# Antibody substitutions against an Lrp family regulator: trials and predictions

The target is a DNA-binding Lrp family transcriptional regulator from Rhodobacterales; the sequence shown may be one domain of it.

Target sequence: MATCVFIQIRCKPGTTYSVADQIALREIHSELYSTSGDFDLLMKLYIPKGEDVGVYINDHLLDIEGIERSLTTMTFKVF

Starting binder, an antibody Fv with heavy (VH) and light (VL) variable domains, each chain numbered sequentially: VH: DVQLKQSGSSLVQPSQSLSVTCTVSGFSFDGPSMHWVRQSPGKGLEWLGVIAFYGYTKYNAAFISRLSITKDNSKSQVFFKMNSLQARDTAIYYCARLLLSKDEPEYTDYWGQGTSVTVSS VL: DIQVTQTPSSLSASLGGKVTITCKTSQDIDYMMAWYQHKPGKGPRLLIHYASTLAPGIPSRFSGSGSGRDYSFSISNLEPEDIATYYCLQRRNRYTFGGGTKLEIK

Structure prediction before any mutation:
């Protein structure tokens, strides 16, 4: 069973669609939305069973050009 | 049903360019990406590159200097151009929507009919 | 780019038998391996993705396994329609097909 996380992504000015395209090509997200506020994208992601969450995100996401910062929210229970 | 229809040149002189257009028809064009793959007698299948929905591209490193993939979403078309063709580039060229995410409504590939390209020696 | 070495390049096996094809990658691809069947005159057909997940409509006699840099694909209970060339495809970063395995049934 994979761990569900939500990642808010702040993009460098003018890069949000490029970042969204790059995420789509990684085949890792379940859902991806543009958002208002301090972040530009909200991503739902399932971390494969047995993977370290921080390592997985670093290895699969943080090398994308245009990402300024991210905030990961862990989940524990689905209601 | 989704169909990928290819059109473009099929007989190319050495050092000339290949241009192929892939037109999507059917119930959905909103998939995230379109891939290009070729099949050659000597090397089998080779992945050439991909263009994502908003125009971001990635290319096979061996082809990056002479390959350009672009698109027009309003016409549901993707354009493939490869420059400086040589005899070794003789192949069948495919556009394809490859299944990239398990969350796609259909977990299957869609392939164009292929464009057979011969580069005269 | 990530290099992919597929072995063997050809196989000959009996009906009802089992064959195994192996792909090794130059880097860890974290289960991002797919397997394709390709027959003359037809486009490639996806059999397995994410190392071991069967594509829709693919019989369970096809299977895949592996992790890291080492992946395997097997066909059991071989049937005449399994005569084809099989390719692995790494999907971690820019795609790379293996060199292919031609399967013949004797």
């Amino acid at each position: 069973m994979a761990t569900c996380v939500f990642i808010q992504i702040r993009c460098k000015p003018g890069t949000t669609y490029s970042v969204a395209d790059q995420i789509a090509l990684r085949e890792i997200h379940s859902e991806l939305y543009s958002t208002s506020g301090d972040f530009d994208l909200l991503m739902k992601l399932y971390i494969p069973k047995g993977e370290d969450v921080g390592v997985y995100i670093n290895d699969h996401l943080l090398d994308i050009e245009g990402i300024e910062r991210s905030l990961t929210t862990m989940t524990f229970k689905v209601f | 049903d989704v169909q990928l229809k290819q059109s473009g040149s099929s007989l190319v002189q050495p050092s000339q360019s290949l241009s192929v257009t892939c037109t999507v028809s059917g119930f959905s064009f909103d998939g995230p990406s379109m891939h290009w793959v070729r099949q050659s007698p000597g090397k089998g299948l080779e992945w050439l590159g991909v263009i994502a929905f908003y125009g971001y591209t990635k290319y096979n490193a061996a082809f990056i200097s002479r390959l350009s993939i672009t698109k027009d979403n309003s016409k549901s078309q993707v354009f493939f151009k490869m420059n400086s063709l040589q005899a070794r580039d003789t192949a069948i060229y495919y556009c394809a929507r490859l299944l990239l995410s398990k969350d796609e409504p259909e977990y299957t590939d869609y392939w164009g009919q292929g464009t057979s390209v011969t580069v005269s020696s | 780019d990530i290099q992919v070495t597929q072995t063997p390049s050809s196989l000959s096996a009996s009906l009802g038998g089992k064959v195994t094809i192996t792909c090794k990658t130059s880097q860890d691809i974290d289960y991002m391996m797919a397997w394709y069947q390709h027959k003359p005159g037809k486009g490639p057909r996806l059999l397995i993705h994410y190392a071991s997940t069967l594509a829709p409509g693919i019989p369970s006699r096809f299977s895949g396994s592996g992790s890291g840099r080492d992946y395997s694909f097997s066909i059991s209970n071989l049937e005449p329609e399994d005569i084809a060339t099989y390719y692995c495809l790494q999907r971690r970063n820019r795609y790379t097909f293996g060199g292919g395995t031609k399967l013949e049934i004797k």

All structures here are modelled, and whether a substitution strengthens, weakens or preserves binding is judged by computation, not by experiment.

## Trial 1: VH A52->P + VH F53->Y + VL Y95->D

In the parent, VH A52 and F53 sit in CDR-H2. A52 rests against target D21 and L25, while F53 makes a backbone H-bond to D21. VL Y95, in CDR-L3, H-bonds target E27. What happens when all three change?

Prediction: the trio is inferior by the score, and the parent stays. P52 and Y53 keep their predecessors' contacts, but D95 has no lasting contact with the target. The binder also shifts, and VH Y56 loses its packing against target Q22 and L25. A likely contributor is D95: it gives up the H-bond to E27 and carries the same negative charge. The three effects cannot be separated.

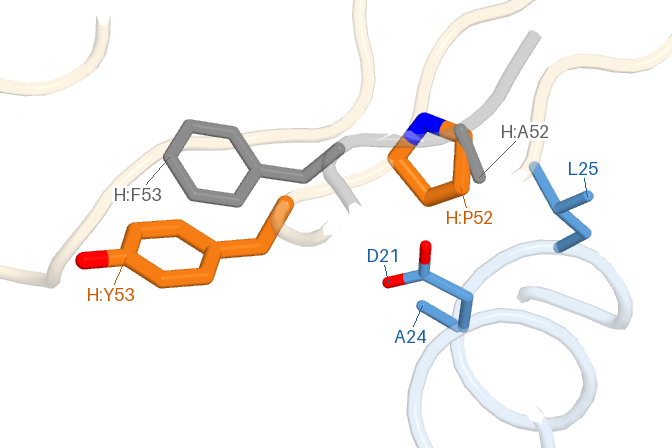
VH A52->P and F53->Y near target D21, A24 and L25, with the old side chains gray, the new ones orange and the target's residues blue. These views use one predicted model apiece and draw its polar contacts as dashes; the description keeps to bonds found in a majority of the models.

## Trial 2: VH D103->R

VH D103, in CDR-H3, H-bonds target S30 and lies against it. Does reversing the charge here matter?

Prediction: the variant is level with the parent, which is retained. R103 finds no stable partner on the target, so the contacts with S30 disappear at no visible cost. The inference is that this polar contact adds little to predicted affinity.

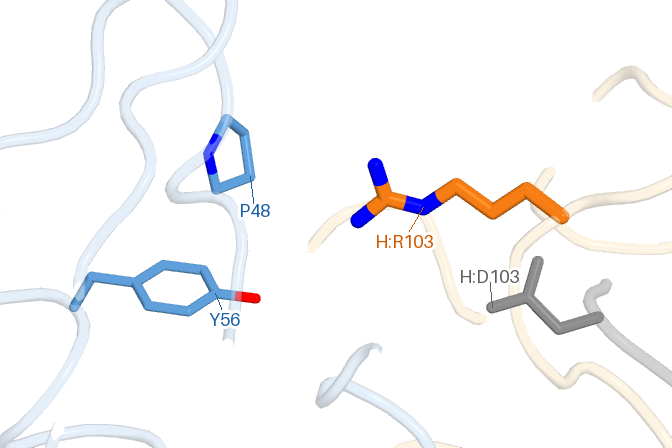
VH D103->R near target P48 and Y56, with the old binder laid onto the new pose.

## Trial 3: VH Y54->I

VH Y54, in CDR-H2, places its side chain against target Y17 and D21, and its backbone H-bonds D21. Can a branched aliphatic side chain take its place?

Prediction: predicted affinity falls sharply, and Y54 stays. The model gives no trustworthy placement for the variant, so its new contacts cannot be read. Isoleucine is greasy but has neither an aromatic ring nor a hydroxyl, and the loss of the ring beside target Y17 is a plausible reason.

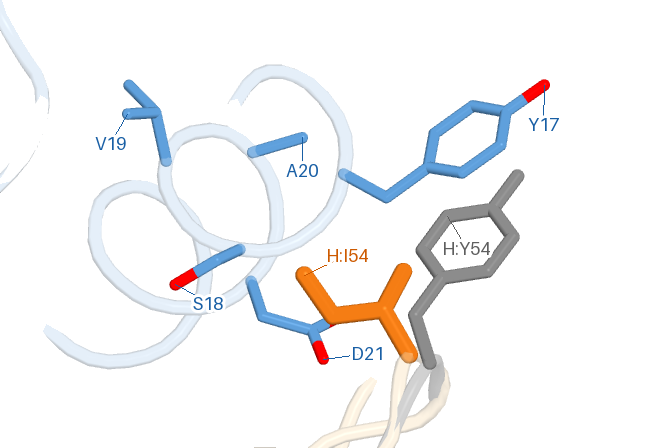
VH Y54->I near target Y17, S18, V19, A20 and D21, with the variant laid onto the earlier design's pose.

## Trial 4: VH A52->Y + VH G55->N + VH Y56->N

These three CDR-H2 residues all meet target D21. A52 rests against D21 and L25, G55 makes a backbone H-bond to D21, and Y56 does the same while also covering D21, Q22 and L25. How does the loop fare with one large aromatic and two amides?

Prediction: the variant comes out far behind, and the parent is unchanged. Its binding pose is too uncertain to yield contacts. One reasonable inference is that Y52 is too bulky for a place held by alanine, though the polar N56 beside L25 could be as much to blame.

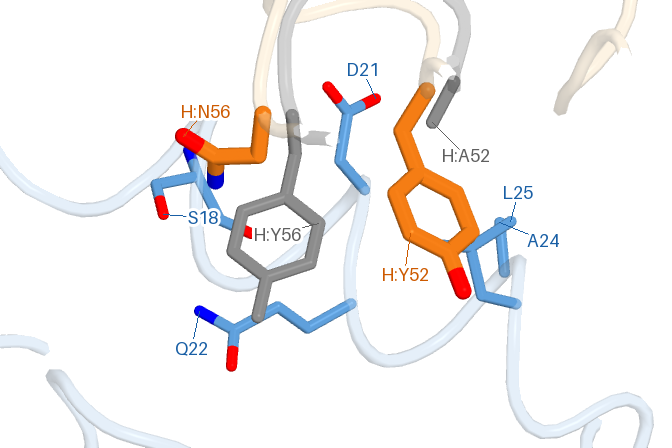
VH Y56->N and A52->Y near target S18, D21, Q22, A24 and L25, with the variant laid onto the earlier design's pose.

## Trial 5: VH Y54->S + VL Y95->R

VH Y54 again brings its ring to target Y17 and D21, plus a backbone H-bond to D21. VL Y95 H-bonds target E27. What if the first becomes small and the second positively charged?

Prediction: the pair is inferior by a wide margin, and neither substitution is kept. Again the model does not settle on a reliable pose. Serine keeps a hydroxyl but has no ring, which fits the result for Y54->I. The share due to R95 is unknown, although its charge is opposite to that of E27.

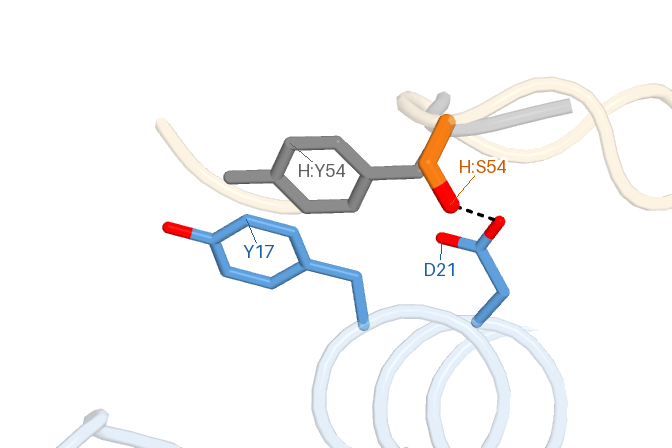
VH Y54->S near target Y17 and D21.

## Trial 6: VH K58->Q + VH L98->F + VH E104->G

VH K58, in CDR-H2, lies close to target R26, which has the same positive charge. L98 and E104, both in CDR-H3, have no lasting target contact. What follows from changing all three?

Prediction: the variant comes out ahead and becomes the new parent, carrying Q58, F98 and G104. Q58 now rests against target L25, F98 grazes E27, and G104 lies at the edge of Y46. There are costs: VH L100 loses its packing against E27, and VL R92 moves near R26. Removing the positive charge of K58 from beside R26 probably helps, but the trial does not isolate it.

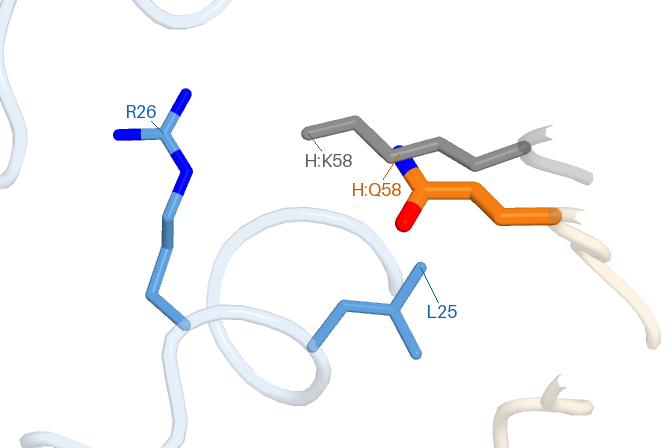
VH K58->Q near target L25 and R26.

## Trial 7: VH Y56->L + VH L100->I

In the new parent, VH Y56 makes a backbone H-bond to target D21 and covers D21, Q22 and L25. VH L100, in CDR-H3, rests against target I28 and H29. Can two aliphatic side chains serve here?

Prediction: predicted affinity rises, and both substitutions are carried forward. L56 keeps every contact Y56 had, and I100 adds S30 to I28 and H29. VL R92 is no longer crowded against target R26, though VL D30 loses its packing on H60. A nonpolar leucine plausibly suits target L25, but the credit belongs to the pair.

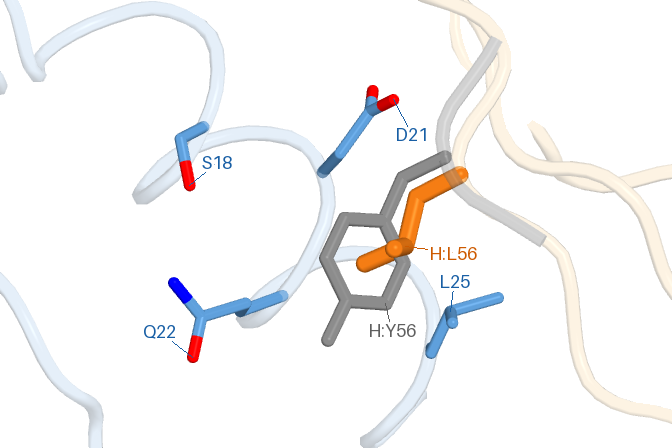
VH Y56->L near target S18, D21, Q22 and L25.

## Trial 8: VH A52->R + VH I100->V + VL Y50->W

VH A52 rests against target D21 and L25, and I100 against I28, H29 and S30. VL Y50, in CDR-L2, lies on P48 and H-bonds E51. What do a long charged side chain, a trimmed aliphatic and a larger aromatic do?

Prediction: the variant is far inferior by the score, and the parent holds. No dependable pose emerges, so the contacts do not say which substitution matters most. R52 could in principle attract D21, yet its size is a likely problem, as with Y52.

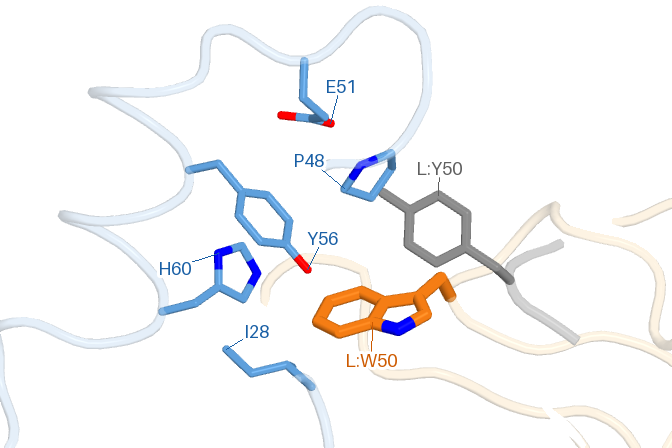
VL Y50->W near target I28, P48, E51, Y56 and H60.

## Trial 9: VH Y54->G + VH L56->I + VH Y107->K

VH Y54 offers its ring to target Y17 and D21, and its backbone to D21. L56 covers D21, Q22 and L25 and also makes a backbone H-bond to D21. Y107, in CDR-H3, H-bonds the backbone of E27 through its side chain. Which of these contacts outlast the change?

Prediction: the variant falls far behind, and the parent remains. G54 keeps the backbone H-bond to D21 but loses all side-chain packing. I56 no longer reaches Q22, and K107 has no stable contact. The backbone H-bond from F53 goes too. As the H-bond at position 54 survives, the missing ring is a likely part of the loss, alongside the other two changes.

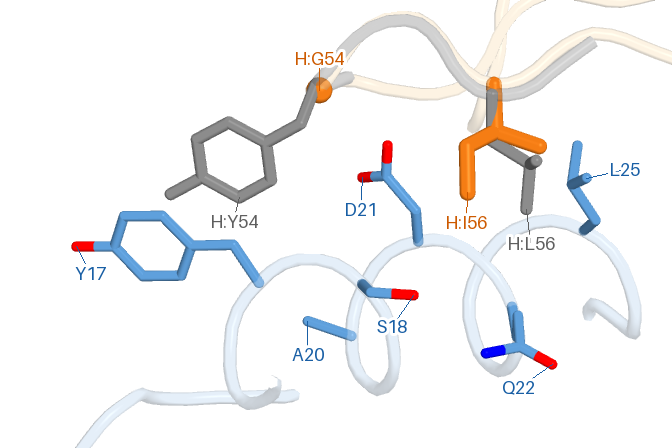
VH L56->I and Y54->G near target Y17, S18, A20, D21, Q22 and L25.

## Trial 10: VH F53->L

VH F53 meets the target through a backbone H-bond to D21. Does it matter which side chain it carries?

Prediction: the score is essentially unchanged, and F53 is retained. L53 makes the same backbone H-bond, and VL D30 regains packing on target H60. The likely reason is simple: the contact belongs to the backbone, which both residues share.

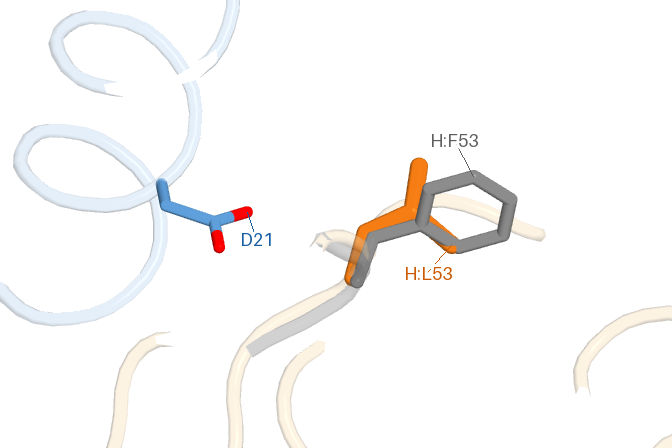
VH F53->L near target D21.

## Trial 11: VH G104->A + VL D30->E

VH G104 now makes a backbone H-bond to target Y46. VL D30, in CDR-L1, H-bonds H60 despite sitting near the like-charged E51. How much room is there for one extra carbon at each site?

Prediction: predicted affinity drops steeply, and neither substitution is adopted. A104 loses the H-bond to Y46, and E30 only skims H60. VH P105 also leaves Y46, and VL R92 loses its H-bond to the backbone of D59. Both sites may be sensitive to added size, but the trial cannot divide the blame.

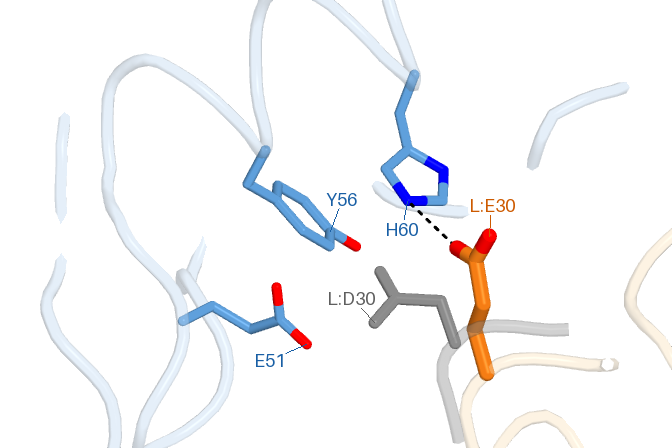
VL D30->E near target E51, Y56 and H60.

## Trial 12: VH S33->P

VH S33, in CDR-H1, only brushes target A24, L25 and E27. What does a ring-shaped, nonpolar residue do there?

Prediction: the variant is superior by the score, and P33 joins the parent. It packs firmly against the same three target residues. As the only change, it earns the credit, and the likely reason is nonpolar surface meeting A24 and L25.

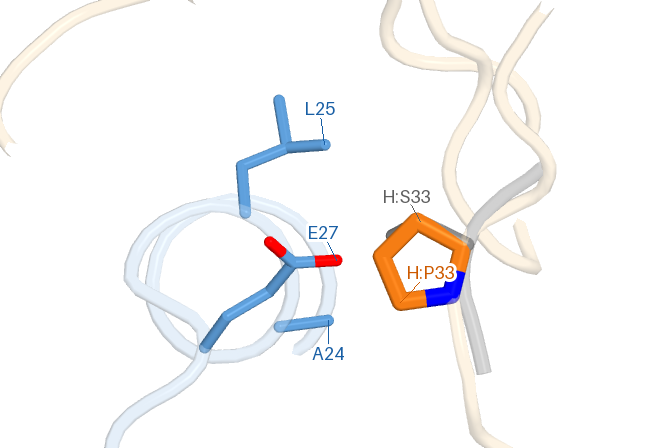
VH S33->P near target A24, L25 and E27.

## Trial 13: VH A52->L

VH A52 still rests against target D21 and L25. Would a larger nonpolar side chain, tested alone, use this spot better?

Prediction: the variant comes out far behind, and A52 stays. L52 itself gains a contact, touching D21, A24 and L25. But VH P33 and L56 both lose L25, and VL R92 leaves H60. The extra bulk probably displaces its neighbors, costing more than it adds.

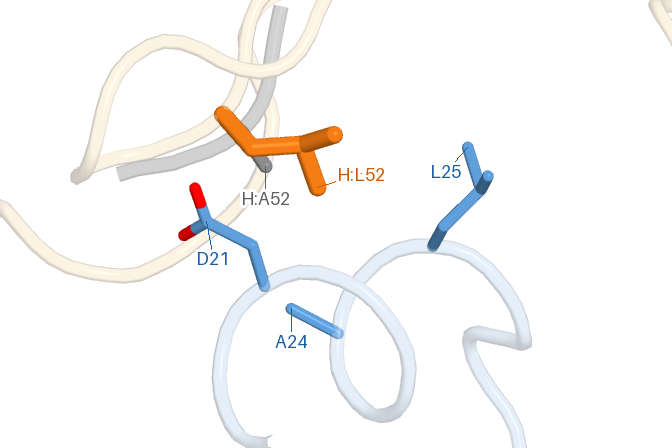
VH A52->L near target D21, A24 and L25.

## Trial 14: VH A52->M + VH K102->H

A52 is as before. VH K102, in CDR-H3, makes backbone H-bonds to target S30, K44 and Y46, and its side chain lies along E31. What happens with methionine and histidine?

Prediction: the pair is inferior by a large margin, and the parent stands. M52 reaches D21, A24 and L25, while VH P33, V50 and L56 all lose L25. H102 gains an H-bond to E31 but loses the one to S30. Crowding by M52 is the likelier cause, since L52 alone has a similar effect.

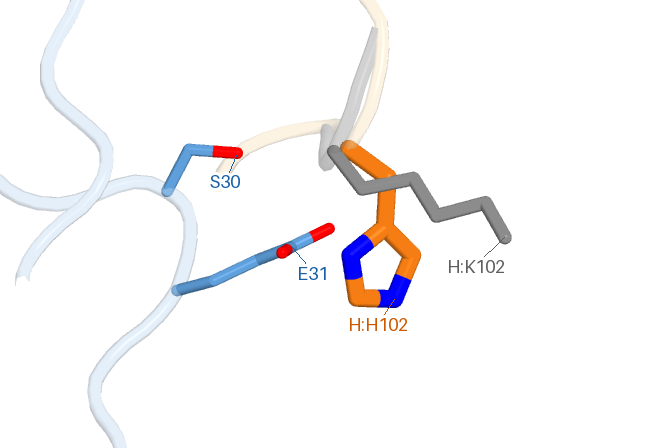
VH K102->H near target S30 and E31.

## Trial 15: VH L56->Y + VH I100->F + VH G104->I

VH L56 covers target D21, Q22 and L25, I100 lies on I28, H29 and S30, and G104 makes its backbone H-bond to Y46. Can larger side chains hold these places?

Prediction: predicted affinity falls a long way, and all three are dropped. Y56 recovers every contact of L56, so the visible damage lies elsewhere. F100 merely grazes E27, and I104 loses Y46. The H-bond from VH H35 to E27 also goes. Excess size at 100 and 104 is a reasonable inference, with the shares unknown.

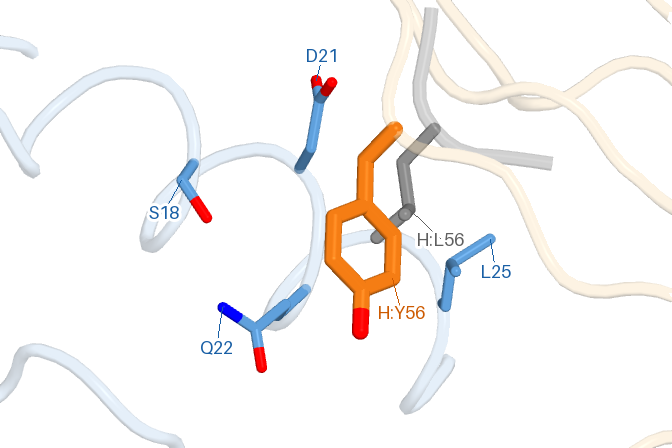
VH L56->Y near target S18, D21, Q22 and L25.

## Trial 16: VL M32->Q + VL R91->N + VL R92->H

VL M32, in CDR-L1, lightly touches target R26, I28 and H60. In CDR-L3, R91 forms a salt bridge with E27, and R92 H-bonds the backbone of D59 while resting on H60. What remains if both arginines go?

Prediction: the variant is inferior by the score, and the parent is kept. N91 and H92 make no stable contact, Q32 only grazes H60, and VH I100 loses I28, H29 and S30. Losing the charge pairing between R91 and E27 is a likely reason, though not an isolated one.

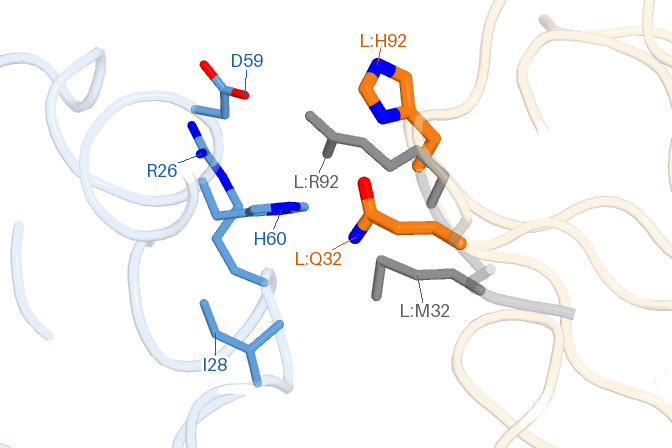
VL M32->Q and R92->H near target R26, I28, D59 and H60.

## The final design

The overall best is the design from trial 12, with VH S33->P, Y56->L, K58->Q, L98->F, L100->I and E104->G, and VL unchanged. Its predicted affinity is far above the starting design's.

Final binder: VH: DVQLKQSGSSLVQPSQSLSVTCTVSGFSFDGPPMHWVRQSPGKGLEWLGVIAFYGLTQYNAAFISRLSITKDNSKSQVFFKMNSLQARDTAIYYCARFLISKDGPEYTDYWGQGTSVTVSS VL: DIQVTQTPSSLSASLGGKVTITCKTSQDIDYMMAWYQHKPGKGPRLLIHYASTLAPGIPSRFSGSGSGRDYSFSISNLEPEDIATYYCLQRRNRYTFGGGTKLEIK

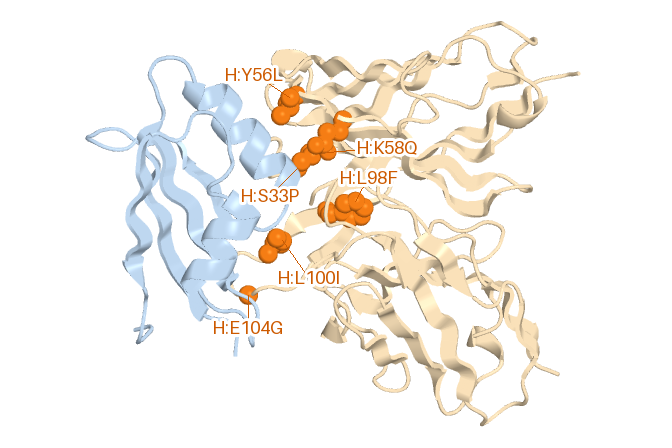
The whole final complex, with the target pale blue, the binder pale orange and the side chains that differ from the start shown as orange spheres.

## What this target wants from a binder

The predictions favor a close-fitting CDR-H2 over target D21 and L25. Position 52 wants a small residue: leucine fails alone, and every other replacement fails in company. Position 54 wants tyrosine's aromatic ring: isoleucine fails alone, and serine and glycine fail within combinations. Position 53 is tolerant, because its backbone makes the contact. Leucine at 56 and an uncharged residue at 58, near target R26, both arrive in winning combinations, so their own shares are uncertain.

Proline at VH 33 is the clearest single gain, a nonpolar surface for A24 and L25. In CDR-H3, isoleucine at 100 and glycine at 104 look suitable, and the larger residues tried there fare badly, though always alongside other changes. The side chain at 103 seems to matter little.

From VL, the predictions favor keeping R91 for the acidic E27, R92 for D59 and H60, D30 for H60, and the tyrosines at 50 and 95, though none of these is tested alone. What to avoid above all is bulk at VH 52 and the loss of the ring at VH 54.